# Nanobody design against a YscD cytoplasmic domain-containing protein

A phenylalanine on a strand near the target's C-terminus is the landmark of this site. Around it lie strands bearing small hydrophobic and polar side chains, a loop with an arginine, and the acidic start of the chain. The target is a YscD cytoplasmic domain-containing protein from Gammaproteobacteria incertae sedis, and the sequence may cover just one domain. The binder is a 121-residue nanobody (VHH). All structures and binding effects described here are computed, not measured.

Target: MEELVVQVGTRHGRVAEVFRSGGERITFGRGYDNSLILTDPYIAPTQVAVEQRDGEWFVDVLDDTNPTRLNSHEISGAGHAIASGDQLSIGRSRLTLFSSSQPV

Starting nanobody: QVQLQESGGGLEQPGGSLRLSCATSGVLSNLITIGWYRQAPGKQRELVATFLSNGTRLYADFVEGRFTISRDNAKNTVYLQMNGLRPEDTAVYYCHALLLNTATRRFVDYWGQGTQVTVSS

Nanobody positions are numbered sequentially, not by an antibody scheme. In the starting model, binder Ile32 and Phe107 meet that phenylalanine, target Phe98. Binder CDR2 lies against target Gln7 and the Gly13–Val15 loop, while CDR3 reaches both ends of the target chain. Every replacement is in the binder, and each mutant is made from and compared with the reference, the best design so far, which is initially the starting nanobody.

Mutant 1 is Tyr59→Ile/Arg105→Lys. In CDR2, Tyr59 pairs its backbone with those of target Gly13 and Val15. In CDR3, Arg105 forms a salt bridge with target Glu2, rests on target Ser100 and makes a backbone hydrogen bond to it. The mutant is far less likely to bind, by the model, and is dropped. It has no reliable docked structure from which to read new contacts. Lysine keeps the charge and isoleucine can still make backbone hydrogen bonds, so those features alone appear insufficient, though either replacement could be responsible.

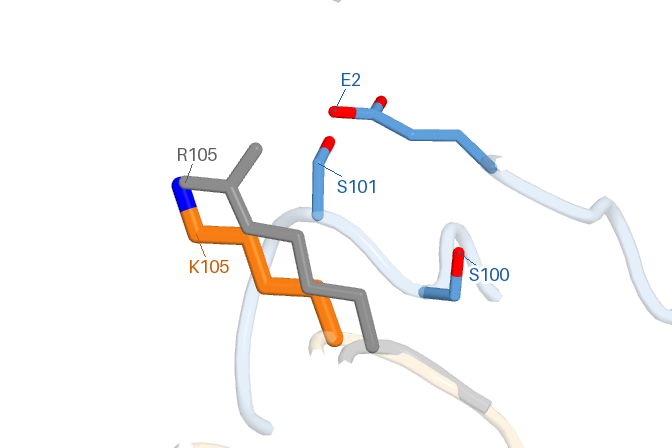
Binder Arg105→Lys beside target Glu2, Ser100 and Ser101, with the old side chain in gray, the new one in orange and target residues in blue. The close-ups each come from a single predicted structure, whose polar contacts are dashed; a bond that most other predictions lack is treated as absent in the text.

Mutant 2 is Ser53→Leu/Tyr59→Lys, both in CDR2. Ser53 only grazes target Phe98 and Val104, and Tyr59 makes the backbone pairing with the target loop. The result is a large predicted loss, and the reference stands. The model cannot place this nanobody with confidence. Leucine may crowd the space beside Phe98, or lysine may be a poor substitute for the aromatic ring; the effects cannot be separated.

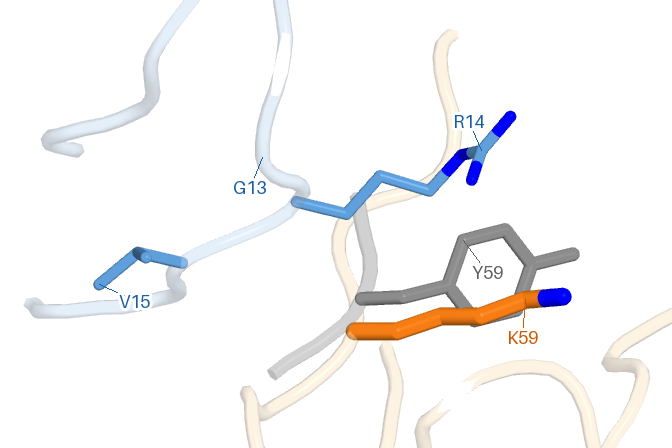
Binder Tyr59→Lys with target Gly13, Arg14 and Val15.

Mutant 3 is Ile32→Tyr/Leu58→Asp. Ile32, in CDR1, leans on target Phe98, while Leu58, in CDR2, covers target Gln7, Gly13 and Val15. The pair is predicted to be severely damaging and is discarded. No dependable binding arrangement emerges. Tyrosine could be too bulky for the spot next to Phe98, and aspartate puts a charge where a hydrophobic side chain was packed, which typically costs favorable contact with water.

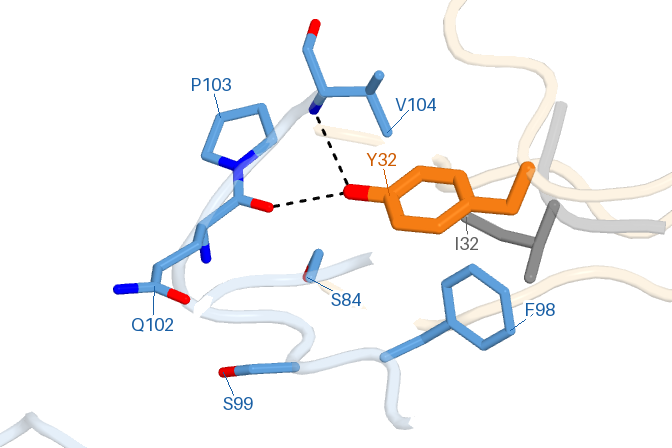
Binder Ile32→Tyr among target Ser84, Phe98, Ser99, Gln102, Pro103 and Val104.

Mutant 4 is Tyr59→Gln, at the CDR2 residue hydrogen-bonded to the backbone of target Gly13 and Val15. It is a much poorer predicted binder and is not kept. Its position on the target is unresolved. This single replacement shows that the side chain matters, which backbone contacts alone do not explain. The tyrosine ring may hold this stretch of the nanobody in the shape needed for pairing, a role that isoleucine and lysine might also fail to fill.

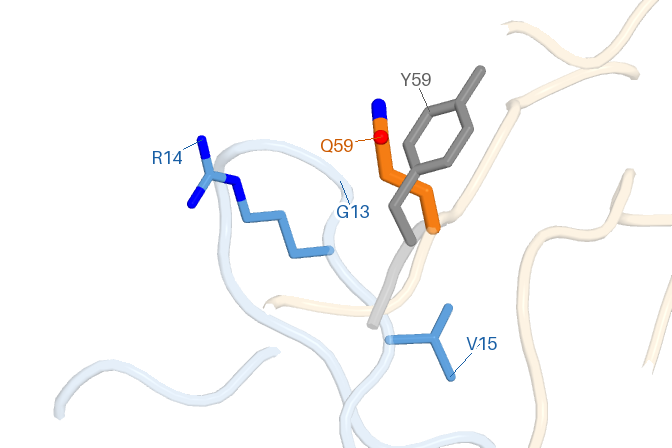
Binder Tyr59→Gln next to target Gly13, Arg14 and Val15.

Mutant 5 is Arg57→Pro/Arg105→Ser. Arg57, in CDR2, brushes target Gly13, and Arg105 engages target Glu2 and Ser100. Predicted binding falls sharply, leaving the reference unchanged. The model finds no convincing complex. Serine cannot form the salt bridge, and proline restricts the backbone close to the pairing at position 59, so both are plausible causes.

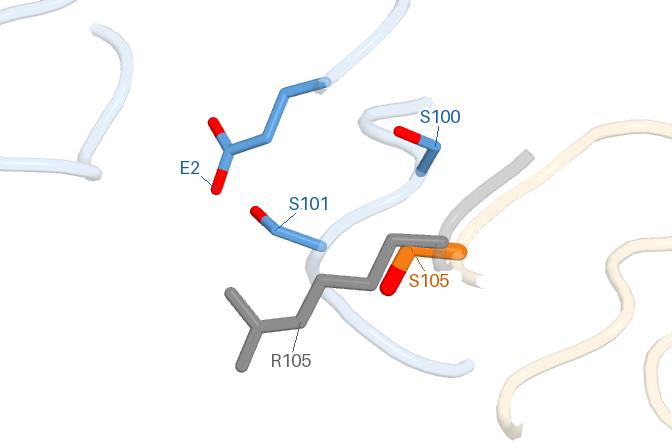
Binder Arg105→Ser with target Glu2, Ser100 and Ser101.

Mutant 6 is Arg105→Val, at the CDR3 residue that spans target Glu2 and Ser100. By the model, it is much less likely to bind, so it is set aside. Again there is no trustworthy placement. The loss can now be assigned to position 105: short, neutral valine probably can neither pair with Glu2 nor lie along Ser100 as arginine does. The lysine and serine mutants are consistent with a preference for arginine, although each also carries a Tyr59 or Arg57 replacement.

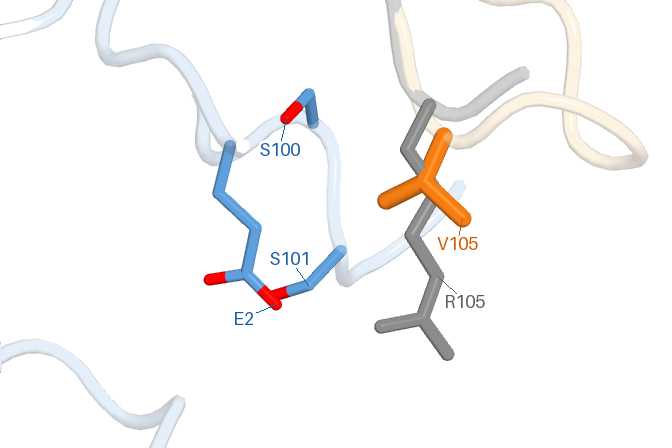
Binder Arg105→Val near target Glu2, Ser100 and Ser101.

Mutant 7 is Ile32→Val, at the CDR1 residue resting on target Phe98. This is a predicted gain, and the mutant becomes the reference. Valine keeps the Phe98 contact. Binder Asn30 now hydrogen-bonds to the backbone of target Val104 and binder Leu100 packs against that residue, while binder Thr102 leaves target Pro103. Trimming one carbon may let the target's tail settle more snugly against the loops. A tight space here would also fit the result with the larger tyrosine.

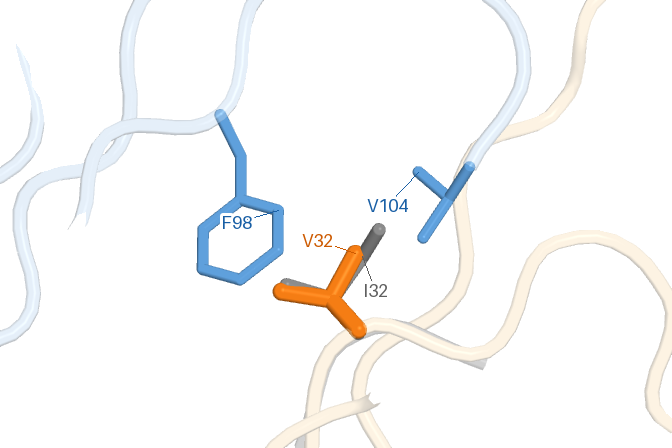
Binder Ile32→Val with target Phe98 and Val104.

Mutant 8 is Ser53→Asn/Thr56→Ile, both in CDR2. Ser53 makes only marginal contact with target Phe98 and Val104, and Thr56 has no consistent target partner. The pair is predicted to be tolerated, with no real change, and is not carried forward. Asn53 sits more fully against Phe98 and Val104, while Ile56 stays clear of the target. The added contact may be worth little because a polar amide is an indifferent match for hydrophobic side chains.

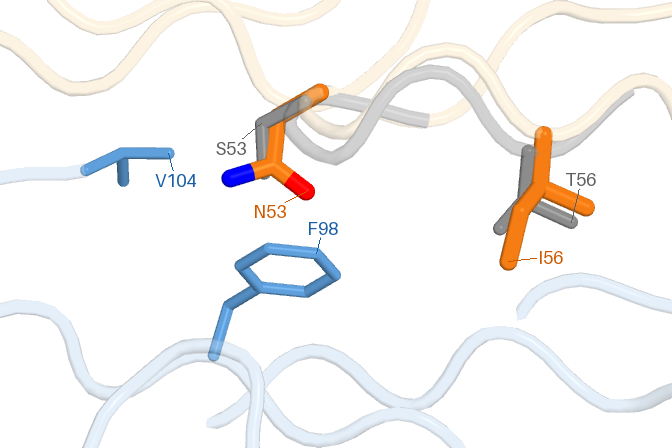
Binder Ser53→Asn/Thr56→Ile, shown with target Phe98 and Val104.

Mutant 9 is Leu31→Asp. This CDR1 leucine just reaches target Val104. The replacement brings a large predicted loss and is dropped. The model no longer settles on a complex, and so faint an original contact does not account for that. Leucine may support the shape of CDR1, or a negative charge may be unwelcome beside the target's hydrophobic tail.

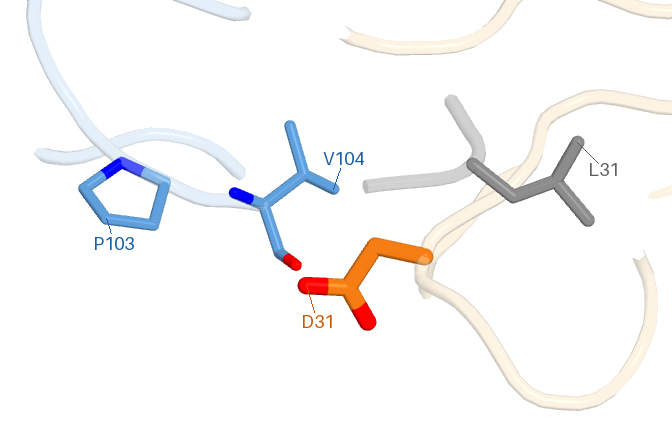
Binder Leu31→Asp, laid onto the earlier design's pose, with target Pro103 and Val104.

Mutant 10 is Tyr59→Asn/Arg106→Tyr. Tyr59 pairs with the backbone of target Gly13 and Val15, and Arg106, in CDR3, forms a salt bridge with target Glu3. This is a far poorer predicted binder, and the reference stays. Its docking is too uncertain to interpret. Tyrosine at 106 removes the charge pair, but losing Tyr59 could be enough by itself, as mutant 4 suggests.

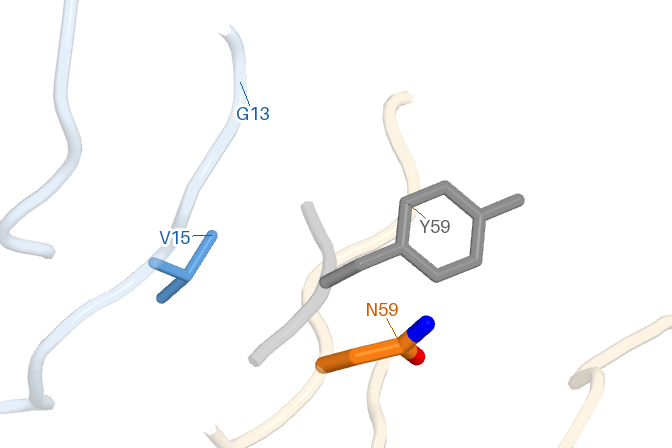
Binder Tyr59→Asn with target Gly13 and Val15.

Mutant 11 is Leu31→Ala/Tyr59→Thr. Leu31 lightly touches target Val104, and Tyr59 lies along target Gly13 and Val15. The combination is predicted to be highly damaging and is not retained. No credible complex is obtained. Both positions are sensitive to single replacements, and the smaller side chains may withdraw structural support at either. Whether Ala31 alone would be tolerated remains open.

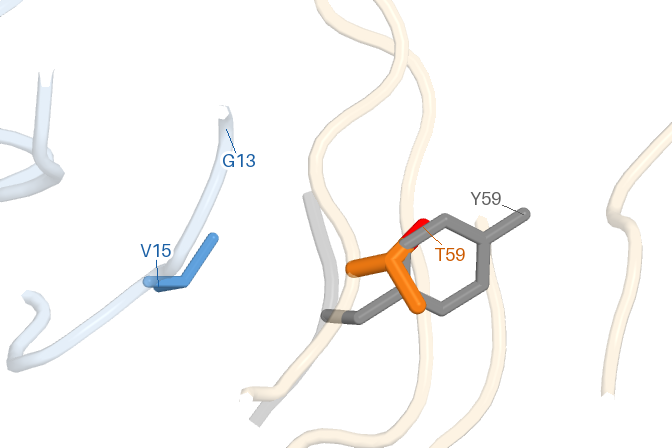
Binder Tyr59→Thr beside target Gly13 and Val15.

Mutant 12 is Thr56→Ile/Arg106→Lys. Thr56 makes no lasting contact with the target, while Arg106 pairs with target Glu3. The mutant is more likely to bind, by the model, and takes over as the reference with both replacements. Lys106 preserves the salt bridge, Ile56 skims target Gln87 and Thr96, and binder Asn30 gains packing against target Pro103. Glu3 appears to accept either positive side chain. Ile56 brings no gain alongside Asn53 in mutant 8, which hints at a contribution from lysine, but neither replacement is tested alone.

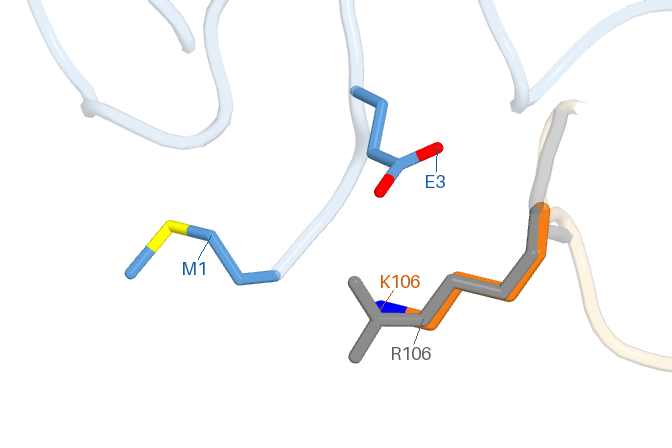
Binder Arg106→Lys with target Met1 and Glu3.

Mutant 13 is Thr33→Ile/Leu52→Asn. Thr33, in CDR1, is at the edge of contact with target Gln7, and Leu52, in CDR2, lies against target Gln7 and Thr96. Together the replacements are predicted to be advantageous, making this the new reference. Ile33 packs against target Gln7 and Val18. Asn52 hydrogen-bonds to Gln7 and contacts Phe98 in place of Thr96. Binder Thr50 also gains a hydrogen bond to Gln7, and binder Asn54 gains one to the backbone of target Gly85, while binder Asn30 loses its packing on target Pro103 and Val104. The likely benefit, which belongs to the pair, is a better match to Gln7: polar partners for its amide, with hydrophobic cover alongside.

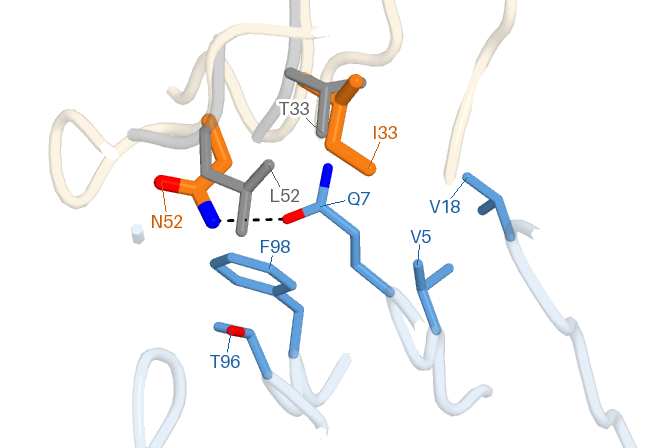
Binder Thr33→Ile/Leu52→Asn with target Val5, Gln7, Val18, Thr96 and Phe98.

Mutant 14 is Asn54→Gly/Leu98→Ile. Asn54, in CDR2, hydrogen-bonds to the backbone of target Gly85, and binder Leu98, in CDR3, rests on target Val5. Predicted binding is essentially unchanged, so the reference is kept. Gly54 loses steady contact, Ile98 still meets Val5, and binder framework residue Leu47 picks up target Glu17. Also lost are the Asn30 hydrogen bond to target Val104, the packing of Arg105 on target Ser100 and the Lys106 salt bridge to target Glu3. These contacts seem dispensable in this setting, or else are offset by the new packing.

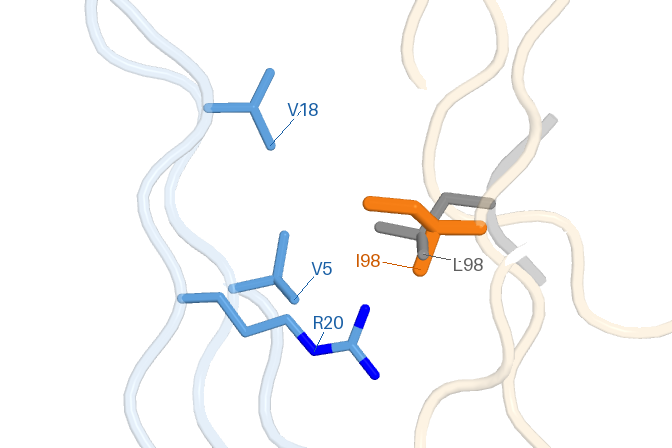
Binder Leu98→Ile with target Val5, Val18 and Arg20.

Mutant 15 is Ser53→Asn/Leu98→Ile. Ser53 grazes target Phe98 and Val104, and binder Leu98 contacts target Val5. The model rates it about as likely to bind as the reference, and it is not adopted. Asn53 remains marginal and Ile98 holds on to Val5. The gain at Leu47 and the losses at Asn30, Arg105 and Lys106 recur as in mutant 14, suggesting that they follow the shared isoleucine. Val5 appears to accept either branched hydrophobic partner.

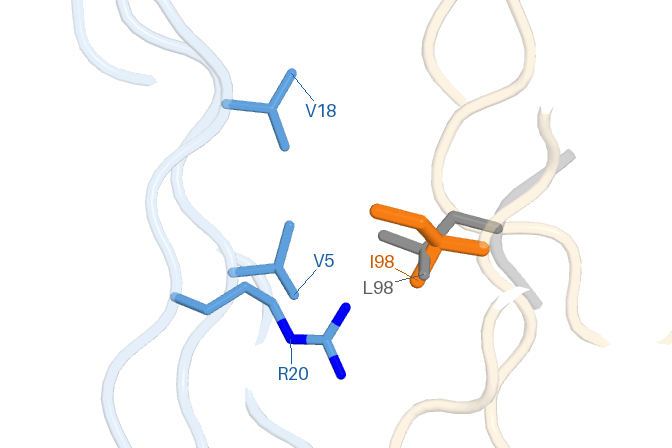
Binder Leu98→Ile facing target Val5, Val18 and Arg20.

Mutant 16 is Ser53→Asn/Asn54→Gly. These CDR2 neighbors respectively brush target Phe98 and Val104 and hydrogen-bond to target Gly85. It is a poorer predicted binder and is dropped. Asn53 adds no firm contact, Gly54 gives up the Gly85 bond, and binder Asn30 loses its bond to target Val104. Both bonds are also absent in mutant 14 without a predicted penalty, so their loss is an incomplete explanation. Changing adjacent residues may disturb the CDR2 turn, or Ile98 may compensate in the earlier mutants.

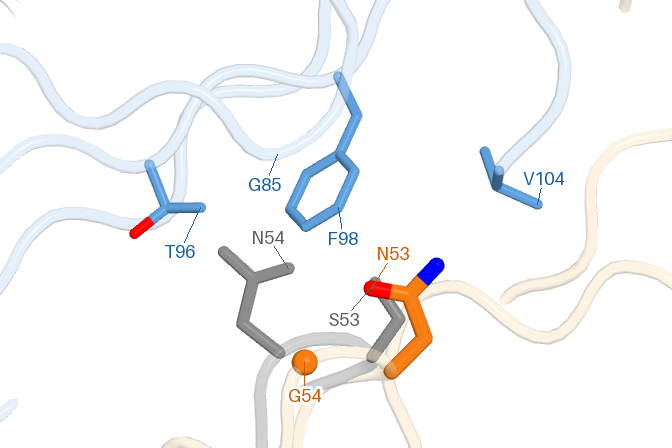
Binder Ser53→Asn/Asn54→Gly with target Gly85, Thr96, Phe98 and Val104.

The best design overall is mutant 13, which carries Ile32→Val/Thr33→Ile/Leu52→Asn/Thr56→Ile/Arg106→Lys. It is a far better predicted binder than the starting nanobody, and its interface is modelled with confidence.

Final nanobody: QVQLQESGGGLEQPGGSLRLSCATSGVLSNLVIIGWYRQAPGKQRELVATFNSNGIRLYADFVEGRFTISRDNAKNTVYLQMNGLRPEDTAVYYCHALLLNTATRKFVDYWGQGTQVTVSS

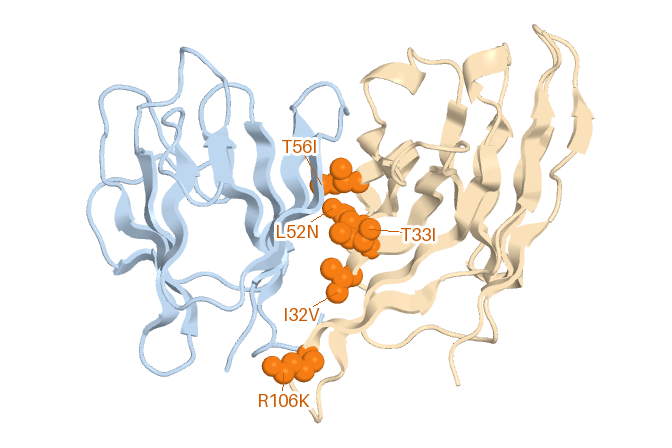
The whole final complex, with the target in pale blue, the binder in pale orange and the side chains that differ from the start as orange spheres.

Against this target, the predictions favor close-fitting hydrophobic side chains on the strands: a small one such as binder Val32 on target Phe98, and leucine or isoleucine at binder position 98 on target Val5. Around target Gln7, they favor binder Ile33 together with the hydrogen-bonding Asn52 and Thr50. Along the target's Gly13–Val15 loop, they favor keeping binder Tyr59 and, less certainly, Leu58. Target Glu2 is best met by binder Arg105, and target Glu3 by a positive residue at 106, with lysine in the best design. Binder Phe107 lies across both terminal segments of the target, and binder Asp61 and Asp109 pair with target Arg14 and Arg20 respectively, but these three are untested by replacement.

The clearest things to avoid, by the model, are replacing binder Tyr59, putting a short neutral residue at 105 and putting aspartate at 31. Evidence from double mutants also argues against combining a bulky residue at 32 with a charge at 58, and against pairing Asn53 with Gly54.